The target, a fungal (Dikarya) hypervirulence associated protein TUDOR domain-containing protein: MCDNKVTDKHENVINPGDYVGTKIRGGMHEGHVEEIIMDQKRAEEVAVKNPPKVRFKNKNGKMVAHNPSTLEINDTQ

The starting binder, a nanobody: QLQLVESGGGLVQAGGSMRLSCAASRDIKWYTMGWHRQAPGKQRELVAKIELERTDYADSVKGRFTISRDNTKNTVYLQMNSLKVEDTAVYYCAAQWGRSGEDDWGQGTQVTVSS

Co-folded model of the target and the binder:
Amino acid sequence: MCDNKVTDKHENVINPGDYVGTKIRGGMHEGHVEEIIMDQKRAEEVAVKNPPKVRFKNKNGKMVAHNPSTLEINDTQ
Amino acid sequence: QLQLVESGGGLVQAGGSMRLSCAASRDIKWYTMGWHRQAPGKQRELVAKIELERTDYADSVKGRFTISRDNTKNTVYLQMNSLKVEDTAVYYCAAQWGRSGEDDWGQGTQVTVSS
Repeated sequence: MCDNKVTDKHENVINPGDYVGTKIRGGMHEGHVEEIIMDQKRAEEVAVKNPPKVRFKNKNGKMVAHNPSTLEINDTQ
Repeated sequence: QLQLVESGGGLVQAGGSMRLSCAASRDIKWYTMGWHRQAPGKQRELVAKIELERTDYADSVKGRFTISRDNTKNTVYLQMNSLKVEDTAVYYCAAQWGRSGEDDWGQGTQVTVSS
């Protein structure tokens, strides 16, 4: 049982594998969720700050991490 | 920001057909694409939308208009058959990422149906 539940901007639960996205300057970061980071130890291991964070690979191949509340789950596919 | 460019509008006689195209600047797979129209002095109204392969149409165009998409060309189409004078409007392509937020809009293409 996974206790690492976080919600997107619409209060929907985010799960690994979900397609998520958020606006950034000039575009979007979007991709499939790889990991939900809840604790400080794991955050340090993957070089992100201020958990919780949702970590995913953007379309350009770069790993990014965003606060859950800034993301939207895209279930249109 | 996704850029959208409409084409294919013009003058057509009532009863005729016309196909509009909307070219997107990048991949539209994760977008709901739609066509809206605005006649002079009227509010902009949804004409058709497509999400994956699911389509939805305004009652006034059902059976006459068909929306389709080609993701390999990042292009959405509106086939308009049995055109009526009341279909005269500026037609706008719109794209929405996911199910919320503001749409990205094209600049529009004029469709004029003469009797």

Residues are numbered sequentially along each chain, without an antibody numbering scheme. All structures and binding outcomes here come from computation, and none is a measurement.

The site spans the target's strands around Y19, G21, M28, E30 and H32, its C-terminal stretch from E72 to Q77, and loops bearing H10 and K59. In the binder's CDR3, W97 lies across the strands, R99 forms a salt bridge with target D75, and S100 hydrogen-bonds to target H10 and E72. In CDR1, W30 rests against target Y19, H32, N74 and Q77, K29 also meets Q77, and D27 pairs with target K59. E51 and L52 of CDR2 touch target T76 and Q77 respectively. Each variant below is built on, and compared with, the best design so far, called the template.

With S100→R in CDR3, predicted affinity for the target stays about where it is. Serine's hydroxyl hydrogen-bonds to target H10 and E72. Arginine gives up those bonds but leans on H10 and keeps the backbone bond to E72, while the binder's R99 loses its own backbone bond to that residue. The new packing may offset the losses, or the lost bonds may be worth little. The template keeps S100.

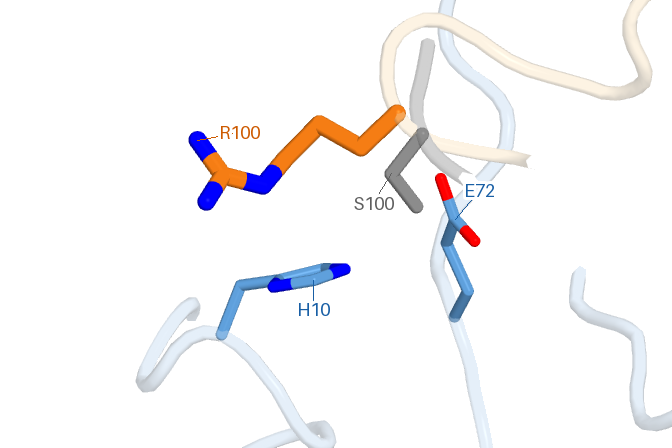
S100→R beside target H10 and E72, with the old side chain in gray, the new one in orange and target residues in blue. These views use one predicted model apiece and draw its polar contacts as dashes; some don't hold up in repeat predictions, and the text doesn't count them.

For W30→M in CDR1, modelled binding is essentially unchanged from the template. Methionine lets go of target H32 and Q77 and no longer packs against N74, but it retains the contact with Y19 and the backbone hydrogen bond to N74. Elsewhere, binder E51 and L52 gain contacts with target T76 and binder R26 meets target G27, while W97 loses its hydrogen bond to target E30. A long, flexible hydrophobic chain apparently stands in for the ring, without bettering it. W30 stays.

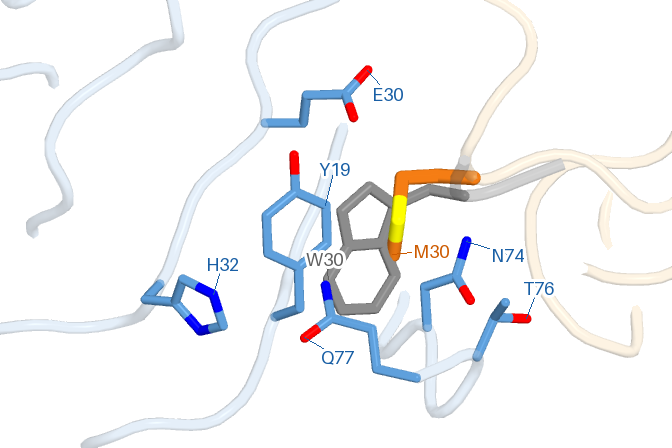
W30→M among target Y19, E30, H32, N74, T76 and Q77.

G98→K in the binder's CDR3 greatly weakens predicted binding. The glycine follows W97 and only grazes target E72, N74 and T76. The lysine variant has no reliable placement on the target, so its contacts cannot be read. Glycine takes up little room and allows backbone angles that other residues resist, and either property could matter here. The edit is dropped.

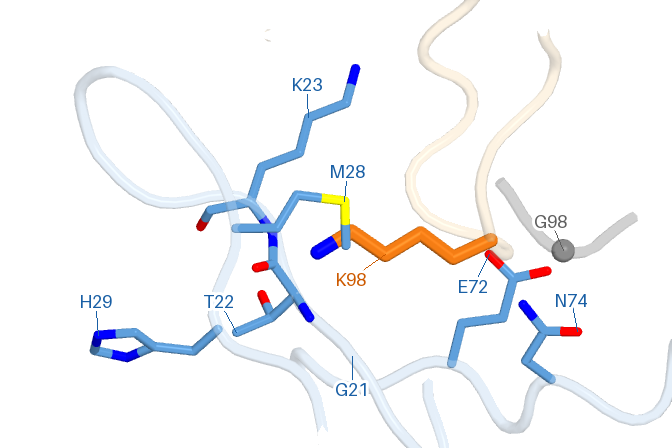
G98→K laid onto the template's pose, near target G21, K23, M28, E72 and N74.

With G98→F, the modelled complex seems far more loosely bound. Where glycine sat lightly against the target's C-terminal stretch, phenylalanine leaves no trustworthy bound arrangement. This side chain is uncharged, so lysine's charge is unlikely to be the whole problem at this position. The template retains glycine.

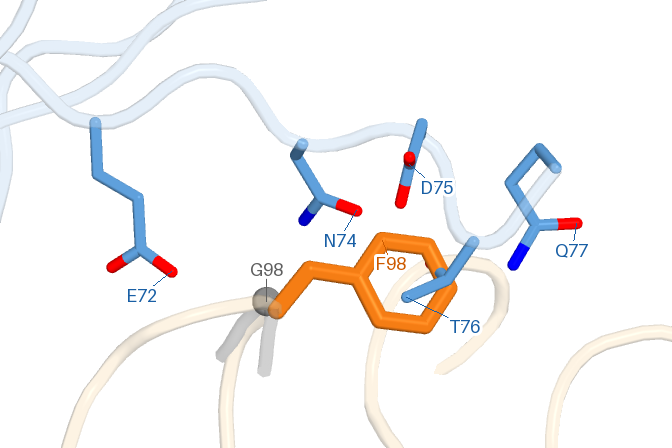
G98→F superimposed on the template's pose, with target E72 and N74 to Q77.

If the edit is W30→V, affinity is expected to fall. The backbone hydrogen bond to target N74 survives, but all of tryptophan's packing against Y19, H32, N74 and Q77 disappears, and a new contact between binder L52 and target T76 does not make up for it. Compare methionine, which still reaches Y19 and is tolerated. Hydrophobic character alone seems insufficient when the side chain is as short as valine. W30 remains.

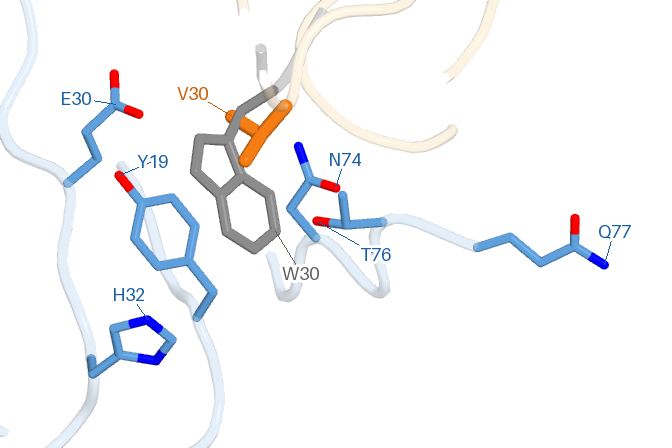
W30→V with target Y19, E30, H32, N74, T76 and Q77.

For G98→M, computed binding deteriorates sharply relative to the template. Glycine's slight contacts give way to a complex too uncertain to interpret. Methionine is unbranched and adapts well to awkward spaces, so the result suggests that side-chain flexibility cannot provide what glycine does. The edit is set aside.

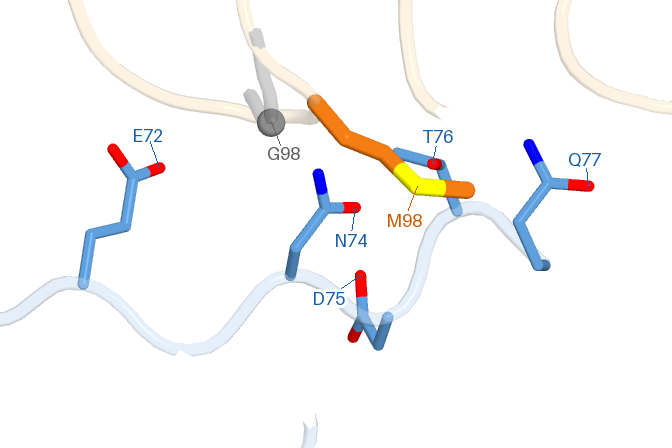
G98→M placed on the template's pose, alongside target E72 and N74 to Q77.

R54→Y in the binder's CDR2 weakens predicted binding. Arginine only brushes target T76 in this template, and the tyrosine variant cannot be positioned with confidence, so the contacts do not explain the loss. A rigid aromatic ring may sit poorly beside this polar stretch, though that is conjecture. R54 is kept.

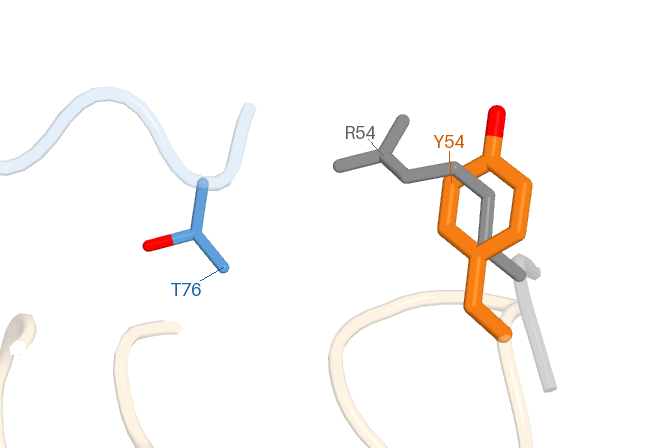
R54→Y next to target T76.

With G98→Y, the complex is predicted to be much more loosely bound. No dependable geometry emerges to replace glycine's light touch on target E72, N74 and T76. Tyrosine offers a hydroxyl that phenylalanine lacks, but the chance of a hydrogen bond apparently cannot offset the cost of a ring here. The template is unchanged.

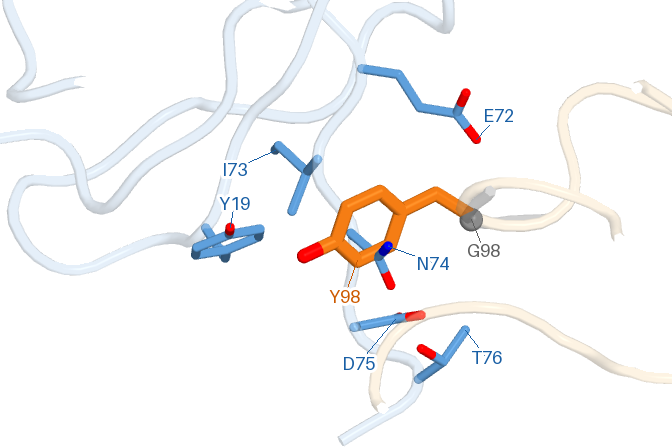
G98→Y overlaid on the template's pose, with target Y19 and E72 to T76.

Given E51→H in CDR2, affinity for the target is expected to rise. Glutamate simply rests against target T76, whereas histidine hydrogen-bonds to N74 and packs against D75. The edit also removes a negative charge near that aspartate, which plausibly relieves repulsion. Target D75 changes salt-bridge partner, from binder R99 to binder R54. The gain comes even though W30 loses touch with target Q77 and S100 loses its bond to target H10. H51 is carried into the template.

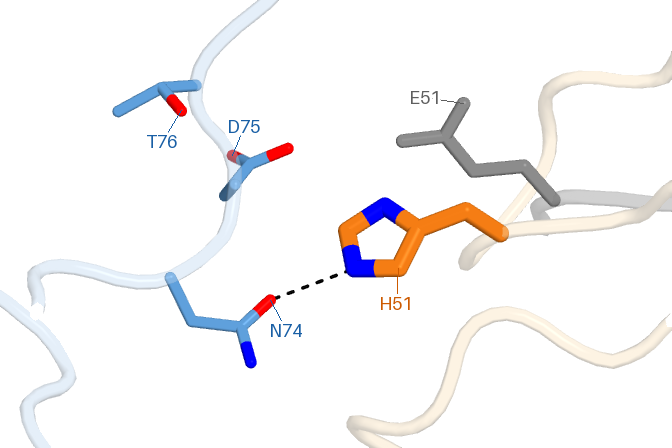
E51→H beside target N74, D75 and T76.

For G98→K, now on the template carrying H51, modelled binding deteriorates severely. Glycine here just skims target E72 and N74, and lysine again leaves the binder without a credible placement. The change in CDR2 evidently does not ease the constraint on this part of CDR3. G98 stays.

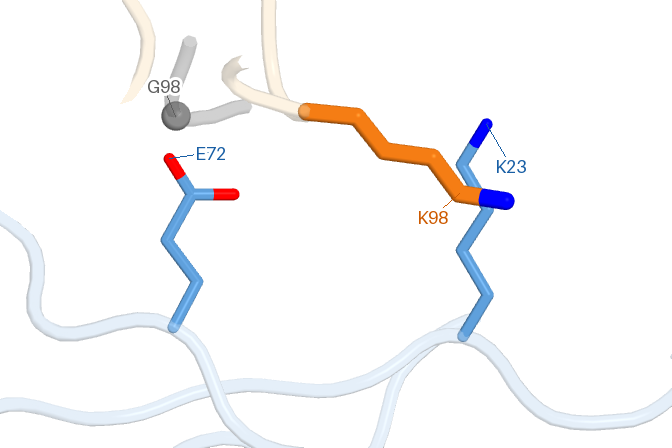
G98→K laid onto the pose of the H51 template, near target K23 and E72.

R99→E in the binder's CDR3 greatly weakens computed binding. In this template R99 holds target E72 only through a backbone hydrogen bond, which glutamate could in principle also make, yet the variant has no reliable bound structure. The likely cause is electrostatic, since the edit brings a negative charge toward target E72 and D75. A charge can matter without belonging to a salt bridge. R99 is retained.

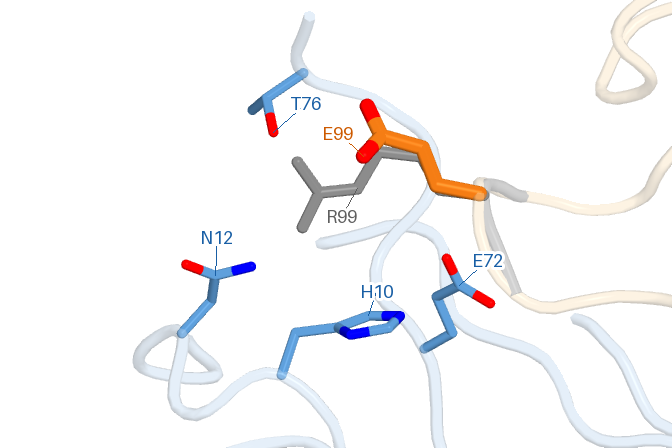
R99→E with target H10, N12, E72 and T76.

With G101→L in CDR3, the modelled complex seems about as tightly bound as before. Glycine makes only glancing contact with target K23, and leucine finds no lasting partner. Binder H51 also stops packing against target D75. Unlike position 98, this glycine position accepts a large side chain, though leucine earns nothing from it. The edit is not carried forward.

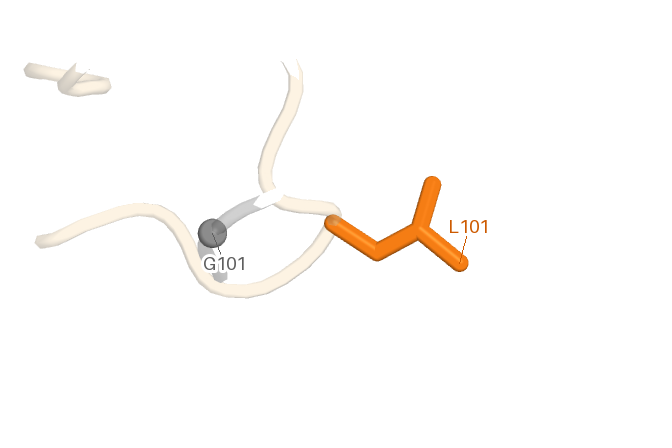
G101→L with the template laid onto the variant's pose, and no target residue near enough to draw.

After R54→N, predicted affinity holds roughly steady. Arginine's salt bridge with target D75 is replaced by a hydrogen bond from asparagine to the backbone of target Q77. One polar link to the C-terminal stretch seems about as useful as the other, so the salt bridge does not look essential. The template keeps R54.

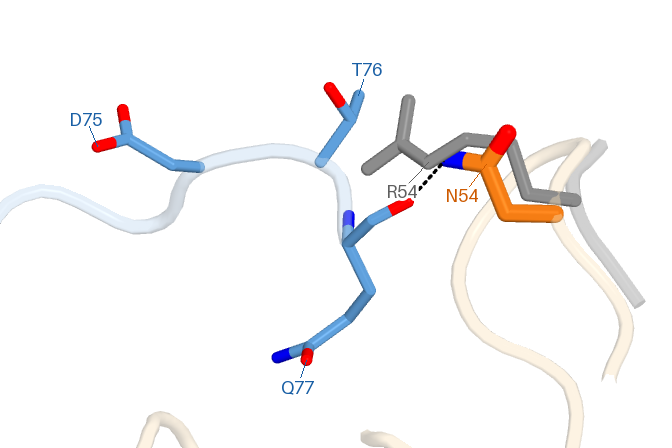
R54→N alongside target D75, T76 and Q77.

For K29→E in CDR1, computed binding improves on the template. The lysine has no persistent target contact in this background, while glutamate forms a salt bridge with target K59, the residue that binder D27 also engages. Reversing the charge probably turns a repulsion between lysines into an attraction. Binder H51 loses its packing against target D75, but the balance is favorable, and E29 joins H51 in the template.

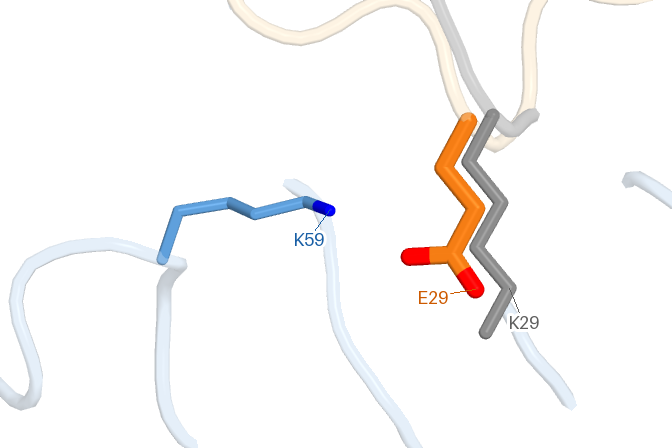
K29→E beside target K59.

W97→F in the binder's CDR3 weakens predicted binding by a wide margin. Tryptophan covers target Y19, V20, G21, M28, E30, E72 and N74, and hydrogen-bonds to E30. With phenylalanine, no convincing complex is obtained. The edit looks conservative, but the smaller ring covers less surface and has no NH to donate a hydrogen bond. Because W30→M loses the E30 bond at little net cost, ring size and shape may be the larger factor. W97 stays.

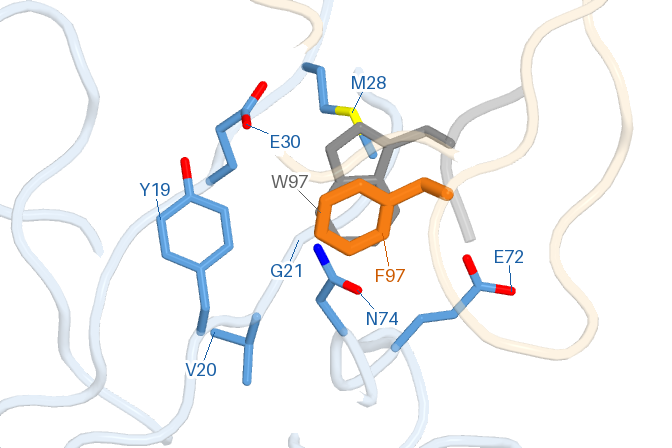
W97→F among target Y19, V20, G21, M28, E30, E72 and N74.

With G101→Y, the modelled complex seems more tightly bound. Glycine has no stable partner in this template. Tyrosine lies against target K23 and M28 and hydrogen-bonds to K9 and to the backbone of K23. Its ring suits the nonpolar parts of lysine and methionine, while its hydroxyl suits the polar groups around them. Farther off, binder W30 gains contact with target T76, and H51 and R54 bond to the backbone of target D75 and T76 respectively. Y101 enters the template alongside E29 and H51.

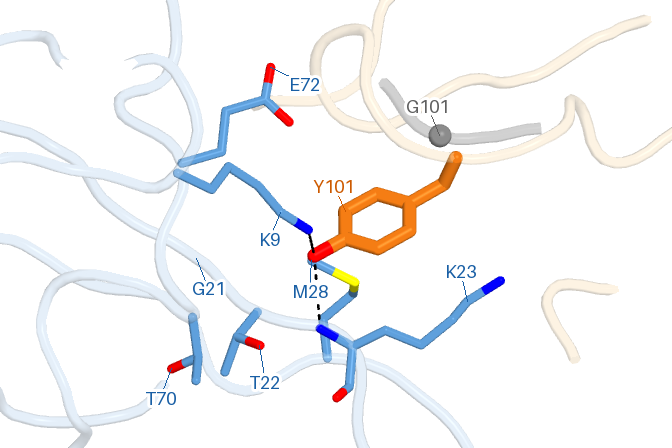
G101→Y with target K9, G21, T22, K23, M28, T70 and E72.

If the edit is R99→Q, affinity is expected to stay much the same. Glutamine keeps the backbone hydrogen bond to target E72 and gives up arginine's packing against H10. The contacts just gained by binder W30, H51 and R54 also lapse, which suggests that they contribute little. Set beside R99→E, this variant implies that losing the positive charge is tolerable and that adding a negative one does the harm. R99 remains.

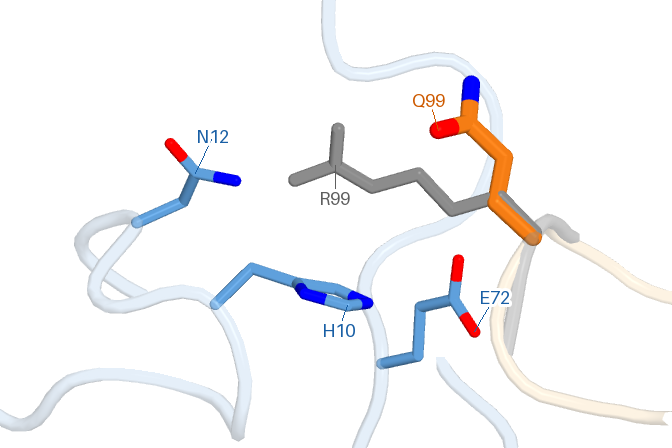
R99→Q near target H10, N12 and E72.

For Y101→L, predicted binding deteriorates relative to the template. Leucine still lies against target K23 and M28, but the hydrogen bonds to K9 and the K23 backbone are gone. The same W30, H51 and R54 contacts lapse as with R99→Q, where there is no clear penalty, so tyrosine's own bonds and ring are the likelier source of its advantage. This also fits leucine doing no better than glycine earlier. Y101 is kept.

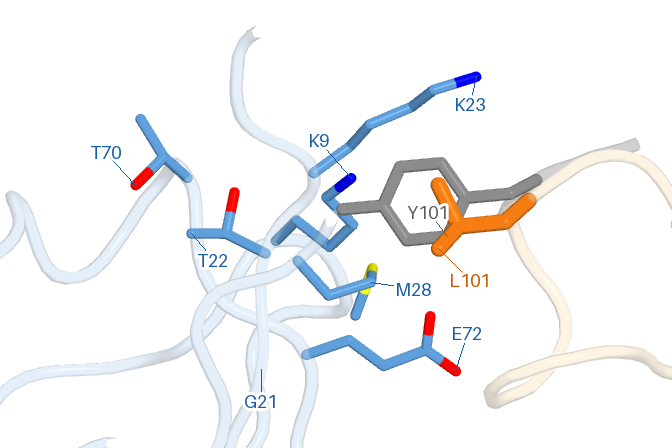
Y101→L with target K9, G21, T22, K23, M28, T70 and E72.

G98→H in the binder strongly weakens modelled binding. Glycine lightly touches target E72 and N74, whereas histidine presses against D75 and the binder shifts on the target. W97 picks up packing against target I73 and hydrogen bonds to the backbone of E72 and I73. However, H51 loses its bond to target N74, and R54 loses both its salt bridge with D75 and its contact with Q77. Making room at position 98 appears to disturb the grip of CDR2, so new contacts need not mean a better fit. The template keeps G98.

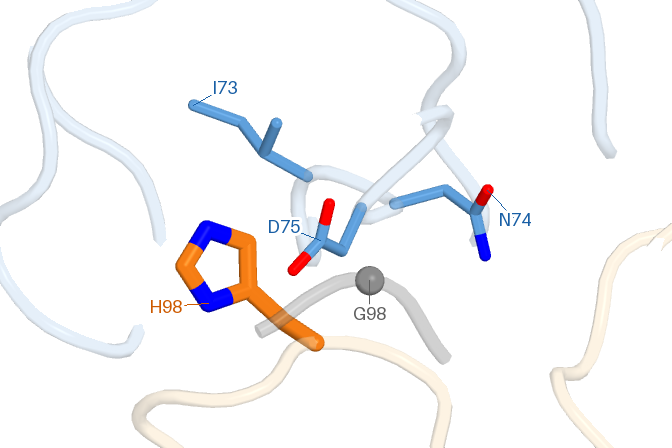
G98→H with the template laid onto the variant's pose, beside target I73, N74 and D75.

The best design overall carries K29→E, E51→H and G101→Y. It is predicted to bind far better than the starting nanobody, and its interface is modelled with confidence.

Its sequence: QLQLVESGGGLVQAGGSMRLSCAASRDIEWYTMGWHRQAPGKQRELVAKIHLERTDYADSVKGRFTISRDNTKNTVYLQMNSLKVEDTAVYYCAAQWGRSYEDDWGQGTQVTVSS

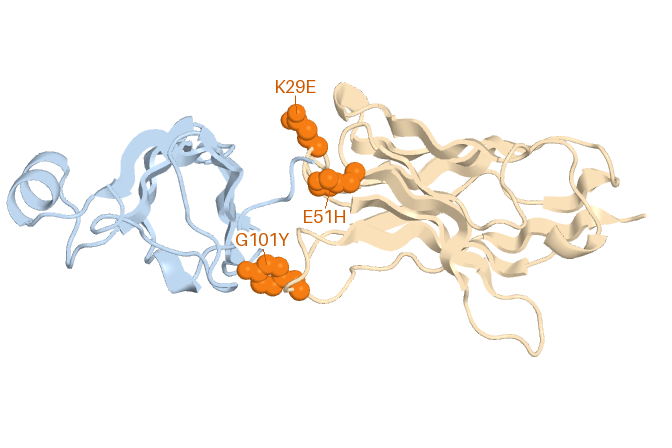
The whole final complex, with the target in pale blue, the binder in pale orange and the side chains of E29, H51 and Y101 as orange spheres.

The predictions favor a binder built around tryptophan at 97, spread over the target's strands, with glycine beside it at 98. They favor tyrosine at 101 to combine packing on target K23 and M28 with hydrogen bonding, and a long hydrophobic side chain at 30, tryptophan or methionine, that reaches target Y19. Acidic residues at 27 and 29 complement target K59. Along the target's acidic C-terminal stretch, histidine is preferred to glutamate at 51, while polar alternatives serve about equally elsewhere: arginine or asparagine at 54, arginine or glutamine at 99, and serine or arginine at 100.

They disfavor every replacement tried at 98, although all were sizeable and small residues remain untested. They also argue against phenylalanine at 97, a short side chain such as valine at 30, tyrosine at 54, and charges that match the target surface opposite them, namely lysine at 29 and glutamate at 51 or 99.